Q: The target is an RNase NYN domain-containing protein from Cellia.

Target sequence: MVSNRKQLPNPPNSTKSRKIHKRPEKLAAAKRMRENLKGTSKRTIKKHSQQGPSGVLQAARTQDRRIVLLDACNISHTNNRLPRFNVERLSKAIQFFVERGHAVHAIFPRFHLYTRQWDNVDRLNGLYRKNYIVTTPCKEFPNRKSQVYEDRIILAIAAKYDCAVVSNDQFRDIAGDHPDWSRVAYNQRIPFHWDSSENFVIPHSGYDVLNN

Starting minibinder sequence: MSRFKDFFDDDDGYFLEFMLDFMEDFVESFKELRKNGELGEEDEELRKIFEEFERLFRKPNKNLGDFTSEDFSKFFDIMADFYFFLILRRQRRR

Predicted starting complex, target first:
């Protein structure tokens, strides 16, 4: 059974009061970053176009095949068991698309690389070092639902760059937030299942999404 | 309003932490480019993305609590550019 991971769970009565005052060290870090970036450029760079993506990103949009984004937590979820996520499932999903010649990247919040929600964090970090994983923001383990925005980031990337999204989450809770996100959820999502031998399987319609 | 209820129902502090973590990703990316001594297309791409983020984040009379649904859409558009930039770099390094 595929879990509905459309929103990461937020614990009731979260610690948001502890974070409400914008922790001084994080605010100072943001200020230092801005000052560093203002002072580091040696070039007086005129802004190119302020419309649309840059030329490198735009060229990537015209590639032959859709880039495949894996909703890693949805694919790897063990449903009611601990550890909550299984690295072998993620590895098999990656291998499925690599063997078929697709550019594939798993996406999950950064804290998974150092917390113990996965059954083999060292192997997960190995996949990261091999460049199969792009992490999304959140260095600390979240204690509320909207501290992690990975599903919105996945939809936003796929909407703008025409990527396929592998997930059994229909994204019903967020797809209405943007007309382009509804299109991704309806036209660019590839559902999957695990057969009795734990092979990663997609329906025939998923191959149509890959080749559009 | 309901389209962004998750953002507006959350304490501004949690969204600010997310924004700060996102900004650190930019810092790490710039550090990596500078460490390699590269002045080129990747540096310019990252700069353009950051300049658009700075325009949105530094609007003179706008707090995070004043973000409209259009502002959040623009923010995620910028994030899409940044994380797609990272995807392309990771693809090249395989």

A: Every structure here is computed rather than measured, as is every verdict on whether an edit strengthens binding, weakens it or leaves it alone.

Q: What happens with Phe22 to His, in the binder's second helix?

A: The variant is inferior by the score. Phe22 rests on the target's Pro137, whereas histidine finds no lasting partner. The binder shifts, and its Phe18 loses the target's Pro137 and Ile153. A smaller, more polar ring probably suits this nonpolar patch less well.

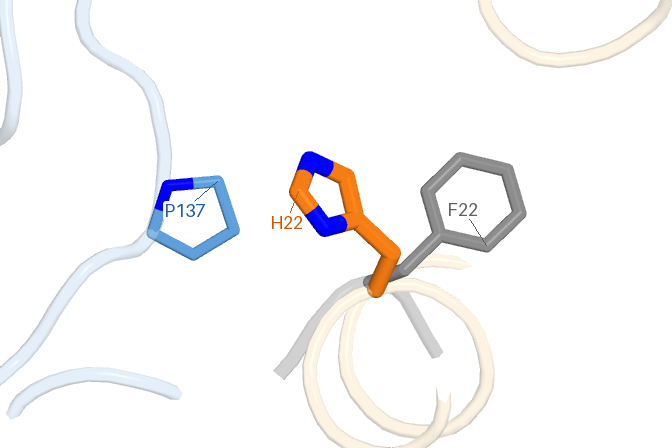
Phe22 to His beside the target's Pro137, with the old side chain gray, the new one orange and target residues blue. Throughout, dashed lines are the polar contacts of just the one model drawn; a bond that most other predictions lack is treated as absent in the text.

Q: And Ala80 to Leu, in the fourth helix?

A: That is predicted to diminish binding greatly. Ala80 sits against the target's Ala156 and Ile157. With leucine, no reliable placement of the binder emerges, so the new contacts are unknown. The likely problem is too much bulk where two helices meet closely.

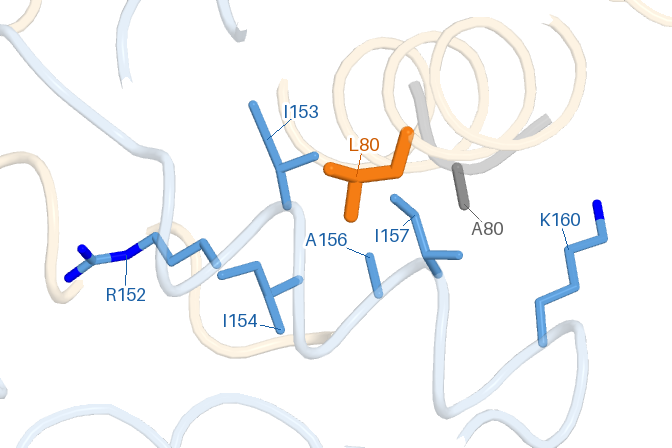
Ala80 to Leu, overlaid on the earlier pose near the target's Ala156 and Ile157.

Q: How about Lys48 to Phe, in the third helix, with Ile87 to Asn, in the fourth?

A: The pair is far inferior by the score. Lys48 only grazes the target, and phenylalanine makes no stable contact. Ile87 nestles against the target's His105, Val134 and Ile157, but asparagine keeps only Val134, and the binder docks differently. A polar amide in a largely hydrophobic site is a plausible cause, though the edits are not separated.

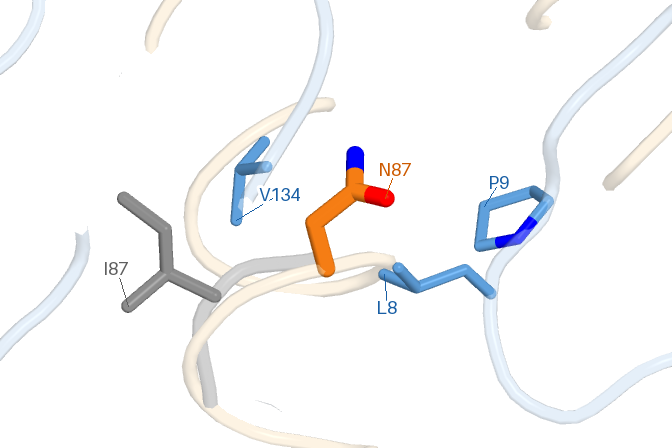
Ile87 to Asn, with the target's Leu8, Pro9 and Val134.

Q: What about Leu39 to Phe, in a loop, with Ala80 to Val?

A: Together they are predicted to diminish binding. Neither side chain at 39 engages the target. Val80 still meets the target's Ala156 and Ile157, but the binder moves and its Phe18 loses the target's Pro137 and Ile153. Crowding at 80 would fit the leucine result, although the loop edit may contribute.

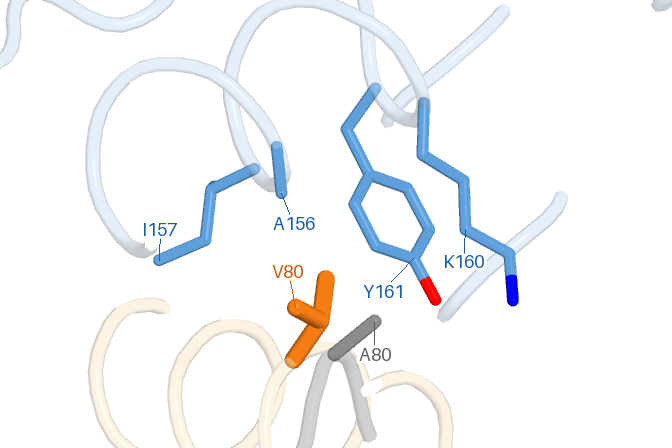
Ala80 to Val, near the target's Ala156, Ile157, Lys160 and Tyr161.

Q: What does Phe84 to Arg do in the fourth helix?

A: It is far inferior by the score. Phe84 fills a hydrophobic pocket formed by the target's Ala60, Ile67, Ile157 and Tyr161. Arginine reaches only Tyr161, and the pose shifts. A flexible, charged side chain appears to be a poor substitute for the ring's broad nonpolar surface.

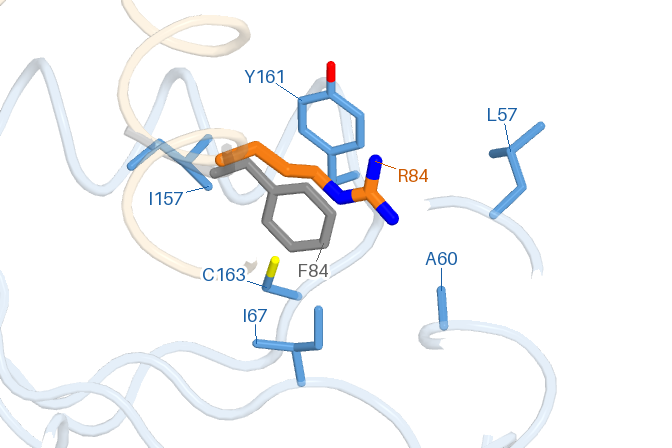
Phe84 to Arg among the target's Ala60, Ile67, Ile157 and Tyr161.

Q: And Asp11 to Ser, in a loop, with Phe50 to Tyr, in the third helix?

A: The variant is about level by the score. Asp11 only brushes the target's Lys16, and serine has no regular partner. Phe50 lies against the target's Met33 and Leu37, while tyrosine merely skims Ala30 in a shifted pose. That packing seems dispensable.

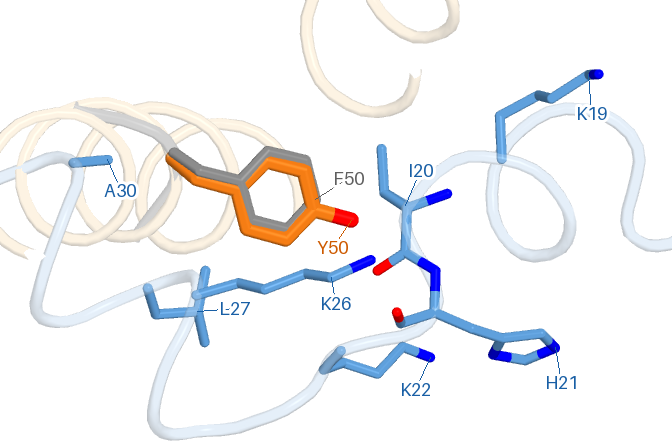
Phe50 to Tyr, near the target's Lys26, Leu27 and Ala30.

Q: How do Phe4 to Leu, in the first helix, and Glu45 to Ala, in the third, fare?

A: Predicted binding is essentially unchanged. Either residue at 4 just grazes the target's Asp177. Glu45 hydrogen-bonds to the target's Ser54; alanine gives that up and touches Leu57 instead. As the binder shifts, its Lys48 and Ile49 meet the target's Pro53, perhaps offsetting the loss.

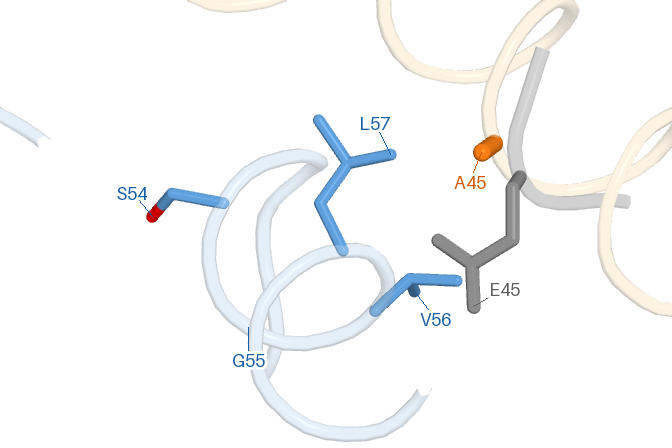
Glu45 to Ala beside the target's Ser54 and Leu57.

Q: What comes of Tyr14 to Leu, in the second helix, with Leu86 to Phe, in the fourth?

A: This variant is inferior by the score. Tyr14 leans on the target's Arg144 and Gln147, and Leu86 on its Val134. In the shifted pose, both replacements lose those partners and make only glancing contacts. Either loss could be responsible.

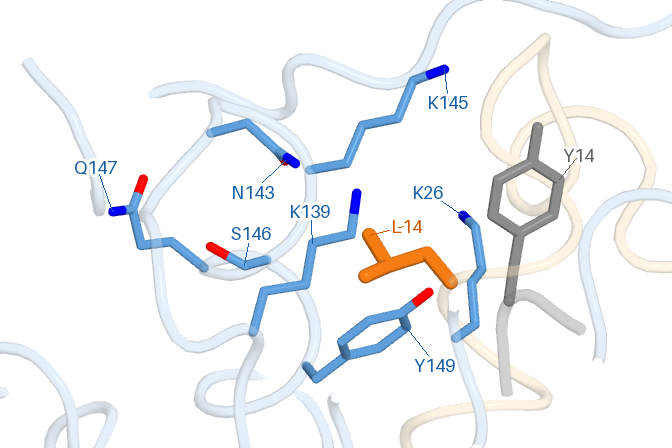
Tyr14 to Leu, near the target's Ser146, Gln147 and Tyr149.

Q: And Glu41 to Lys, a charge reversal in a loop?

A: It makes little difference by the score. Glu41 touches the target's Val56, while lysine hardly reaches Ser54. The binder's Asp6 and Asp21 also lose their salt bridges to the target's Arg152 and Lys26, respectively, which suggests that neither bridge is essential.

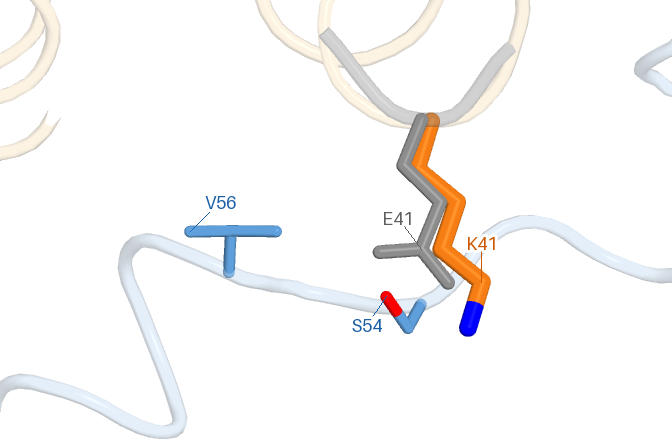
Glu41 to Lys beside the target's Ser54 and Val56.

Q: What about Asp25 to Val, in the second helix?

A: The edit is predicted to diminish binding. Asp25 forms a salt bridge with the target's Arg110. Valine still touches that arginine, in a shifted pose, but cannot pair with its charge, which probably accounts for the cost.

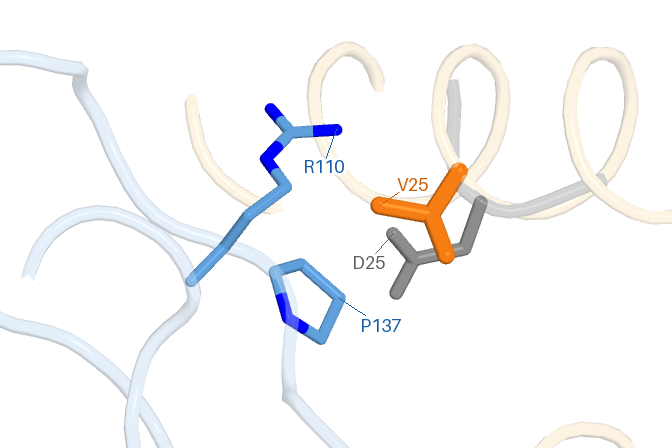
Asp25 to Val, with the target's Arg110 and Pro137.

Q: How does Glu17 to Ala, in the second helix, go with Leu88 to Phe, in the fourth?

A: The combination is inferior by the score. Glu17 only skims the target's Arg23 and Lys26, while alanine meets Phe141. Phe88 keeps leucine's contact with the target's Ala60 and adds Val56. These local gains do not explain the result, though the binder also shifts and its Leu20 leaves the target's Lys26.

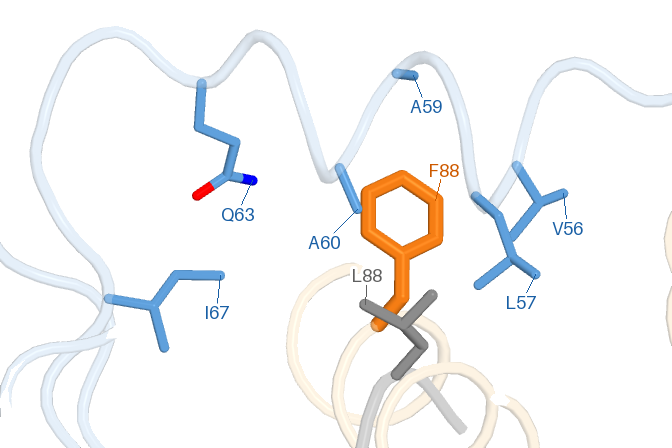
Leu88 to Phe, near the target's Val56 and Ala60.

Q: What does Phe18 to His do in the second helix?

A: It is predicted to boost binding, and this variant becomes the parent sequence. Phe18 lies against the target's Pro137, Tyr149 and Ile153. The binder now adopts a different pose, with His18 against the target's Arg144, Ser146 and Gln147 and hydrogen-bonded to Ser146. Histidine keeps a flat ring while adding nitrogens that can hydrogen-bond, which may suit this polar loop.

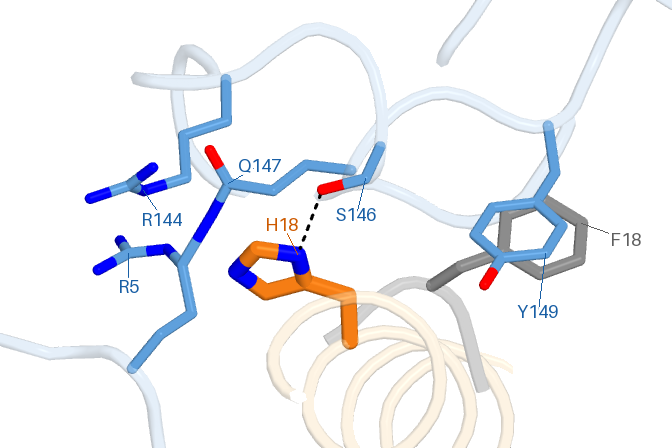
Phe18 to His, near the target's Arg144, Ser146, Gln147 and Tyr149.

Q: And Val27 to Met, in the second helix, with Phe57 to Tyr, in the third?

A: The variant is superior by the score, so both edits join His18 in the parent sequence. Neither position holds a steady target contact before or after. The pose adjusts, however: the binder's His18 gains a hydrogen bond to the target's Arg152, Phe22 moves from the target's Pro137 onto that arginine, and Phe15 reaches the target's Asp177. The effect may be indirect, through the binder's own packing, and neither edit can be credited alone.

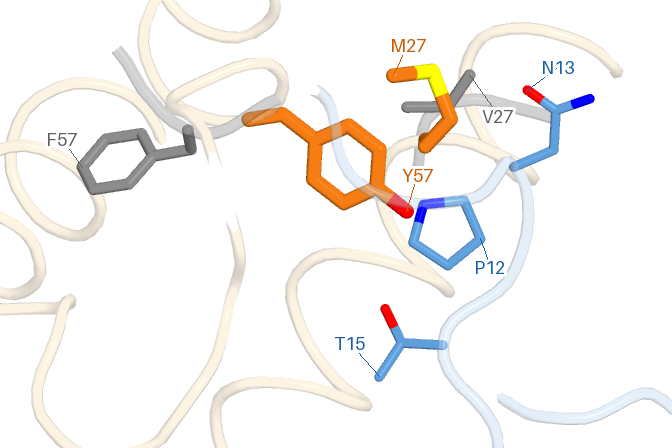
Val27 to Met and Phe57 to Tyr, with the target's Pro12, Asn13 and Thr15.

Q: What about Tyr83 to Trp with Ile87 to Val, both in the fourth helix?

A: A large drop in binding is predicted. Tyr83 spans the target's Val134, Pro137, Ile153 and Ile157. Tryptophan trades Pro137 and Ile153 for Leu69, His105 and Ile107 as the binder docks differently. Val87 keeps the target's His105 but loses isoleucine's reach to Ile157. The larger ring, the shorter neighbour or both may spoil the fit.

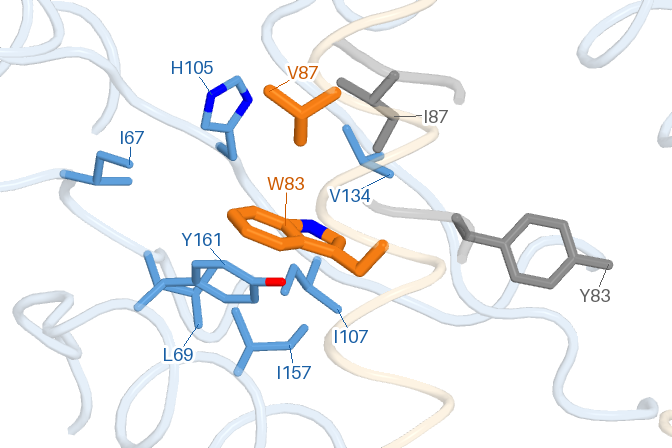
Tyr83 to Trp and Ile87 to Val, near the target's Leu69, His105, Val134 and Ile157.

Q: How does Phe84 to Met fare?

A: It is inferior by the score. Methionine keeps the target's Ala60, Ile67 and Tyr161 and adds Leu57, but loses phenylalanine's contacts with Val56, Ile157 and Cys163. Arginine also loses Ile157, so the pocket seems to favor the ring's shape as well as its hydrophobicity.

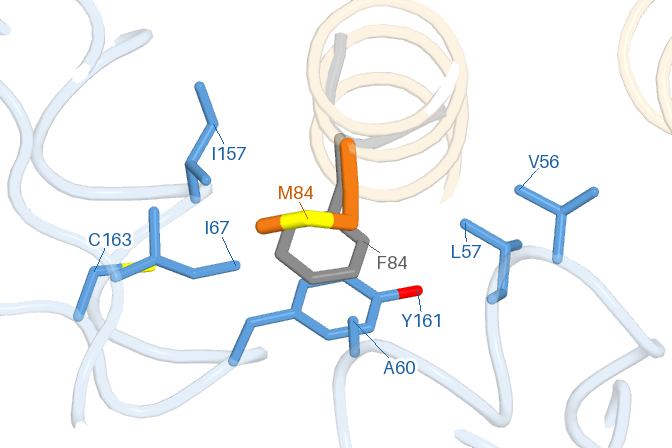
Phe84 to Met among the target's Val56, Ala60, Ile67, Ile157, Tyr161 and Cys163.

Q: And Tyr83 to Ile?

A: By the score, it is far inferior. Isoleucine retains the target's Ile157 but not Val134, Pro137 or Ile153. The binder shifts, and its His18 and Phe22 let go of the target's Arg152. As the tryptophan variant also loses Pro137 and Ile153, tyrosine's particular size and shape appear to matter.

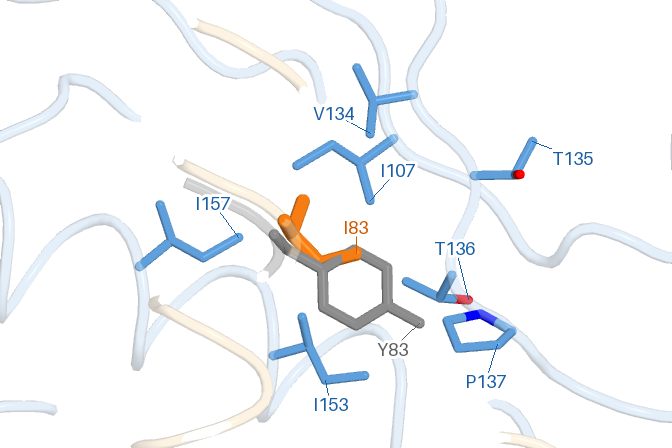
Tyr83 to Ile, near the target's Val134, Pro137, Ile153 and Ile157.

Q: What happens with Phe30 to Tyr, in the second helix?

A: Predicted binding stays about the same. In the parent sequence, Phe30 has no consistent target contact, and tyrosine makes none either. The pose shifts, but the added hydroxyl seems tolerated.

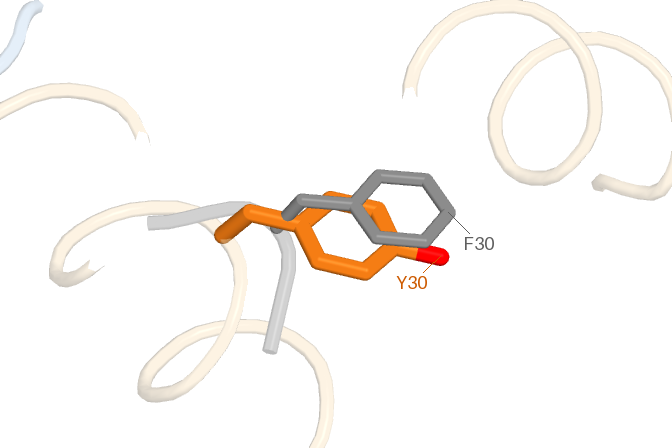
Phe30 to Tyr, with no target residue close enough to draw.

Q: And Glu24 to Tyr, in the second helix, with Leu64 to Phe, in a loop?

A: They are predicted to diminish binding sharply. Glu24 only brushes the target's Lys139, Leu64 has no steady partner, and neither new ring finds one. The binder shifts, its Tyr83 leaving the target's Pro137 and its Leu86 leaving Val134. Contacts at the edited sites do not explain so large an effect.

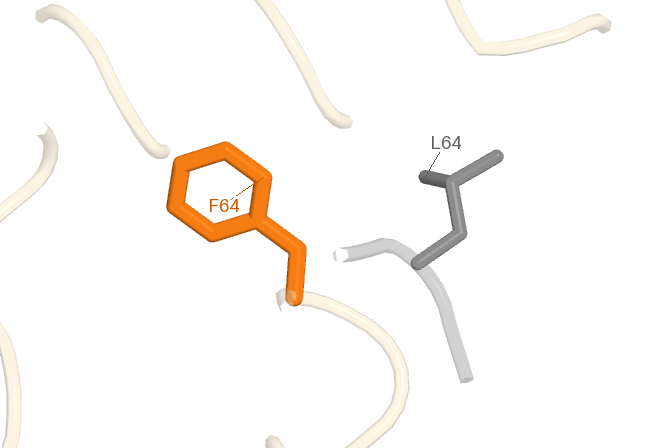
Leu64 to Phe, with no target residue close enough to draw.

Q: Which design is best overall?

A: The one carrying Phe18 to His, Val27 to Met and Phe57 to Tyr. It is superior to the starting design by the score, and its interface is predicted with confidence.

Final sequence: MSRFKDFFDDDDGYFLEHMLDFMEDFMESFKELRKNGELGEEDEELRKIFEEFERLYRKPNKNLGDFTSEDFSKFFDIMADFYFFLILRRQRRR

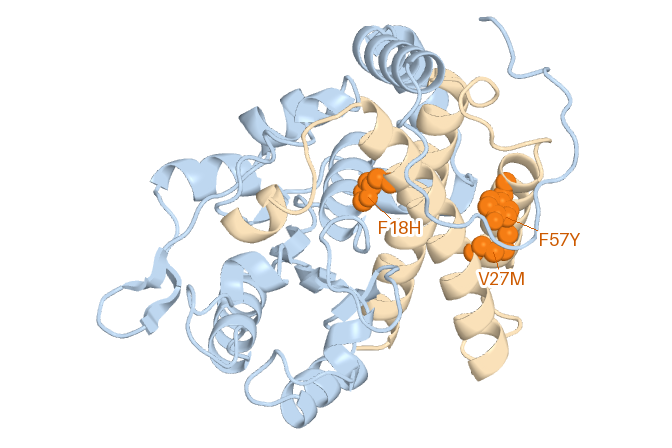
The final complex, with the target pale blue, the binder pale orange and side chains that differ from the start as orange spheres.

Q: What does this target want from a binder?

A: The predictions favor a closely fitted hydrophobic face on the binder's fourth helix. That means a small alanine at 80 against the target's Ala156, tyrosine at 83 spanning its Val134, Pro137, Ile153 and Ile157, and phenylalanine at 84 in the pocket around its Ala60, Ile67 and Tyr161. Isoleucine at 87 also looks worth keeping, though it is only edited alongside other positions. Polar contacts border this face in the final model, untested by any edit: the binder's Asp77 and Asp81 pair with the target's Lys160, and its Arg90, Gln91 and Arg94 hydrogen-bond around the target's His105 and Asn131.

On the second helix, the predictions favor histidine at 18, bonding to the target's Ser146 backbone and Arg152, phenylalanine at 22, and aspartate at 25, which ends up paired with the target's Lys139. Met27 and Tyr57 are favored as a pair, while positions 30 and 41 tolerate the edits tried.

The things to avoid are bulk at 80, charge at 84, loss of the ring at 83 or 84, and valine in place of the acid at 25. Even edits with little direct contact can move the whole binder, so each needs judging by the entire predicted interface.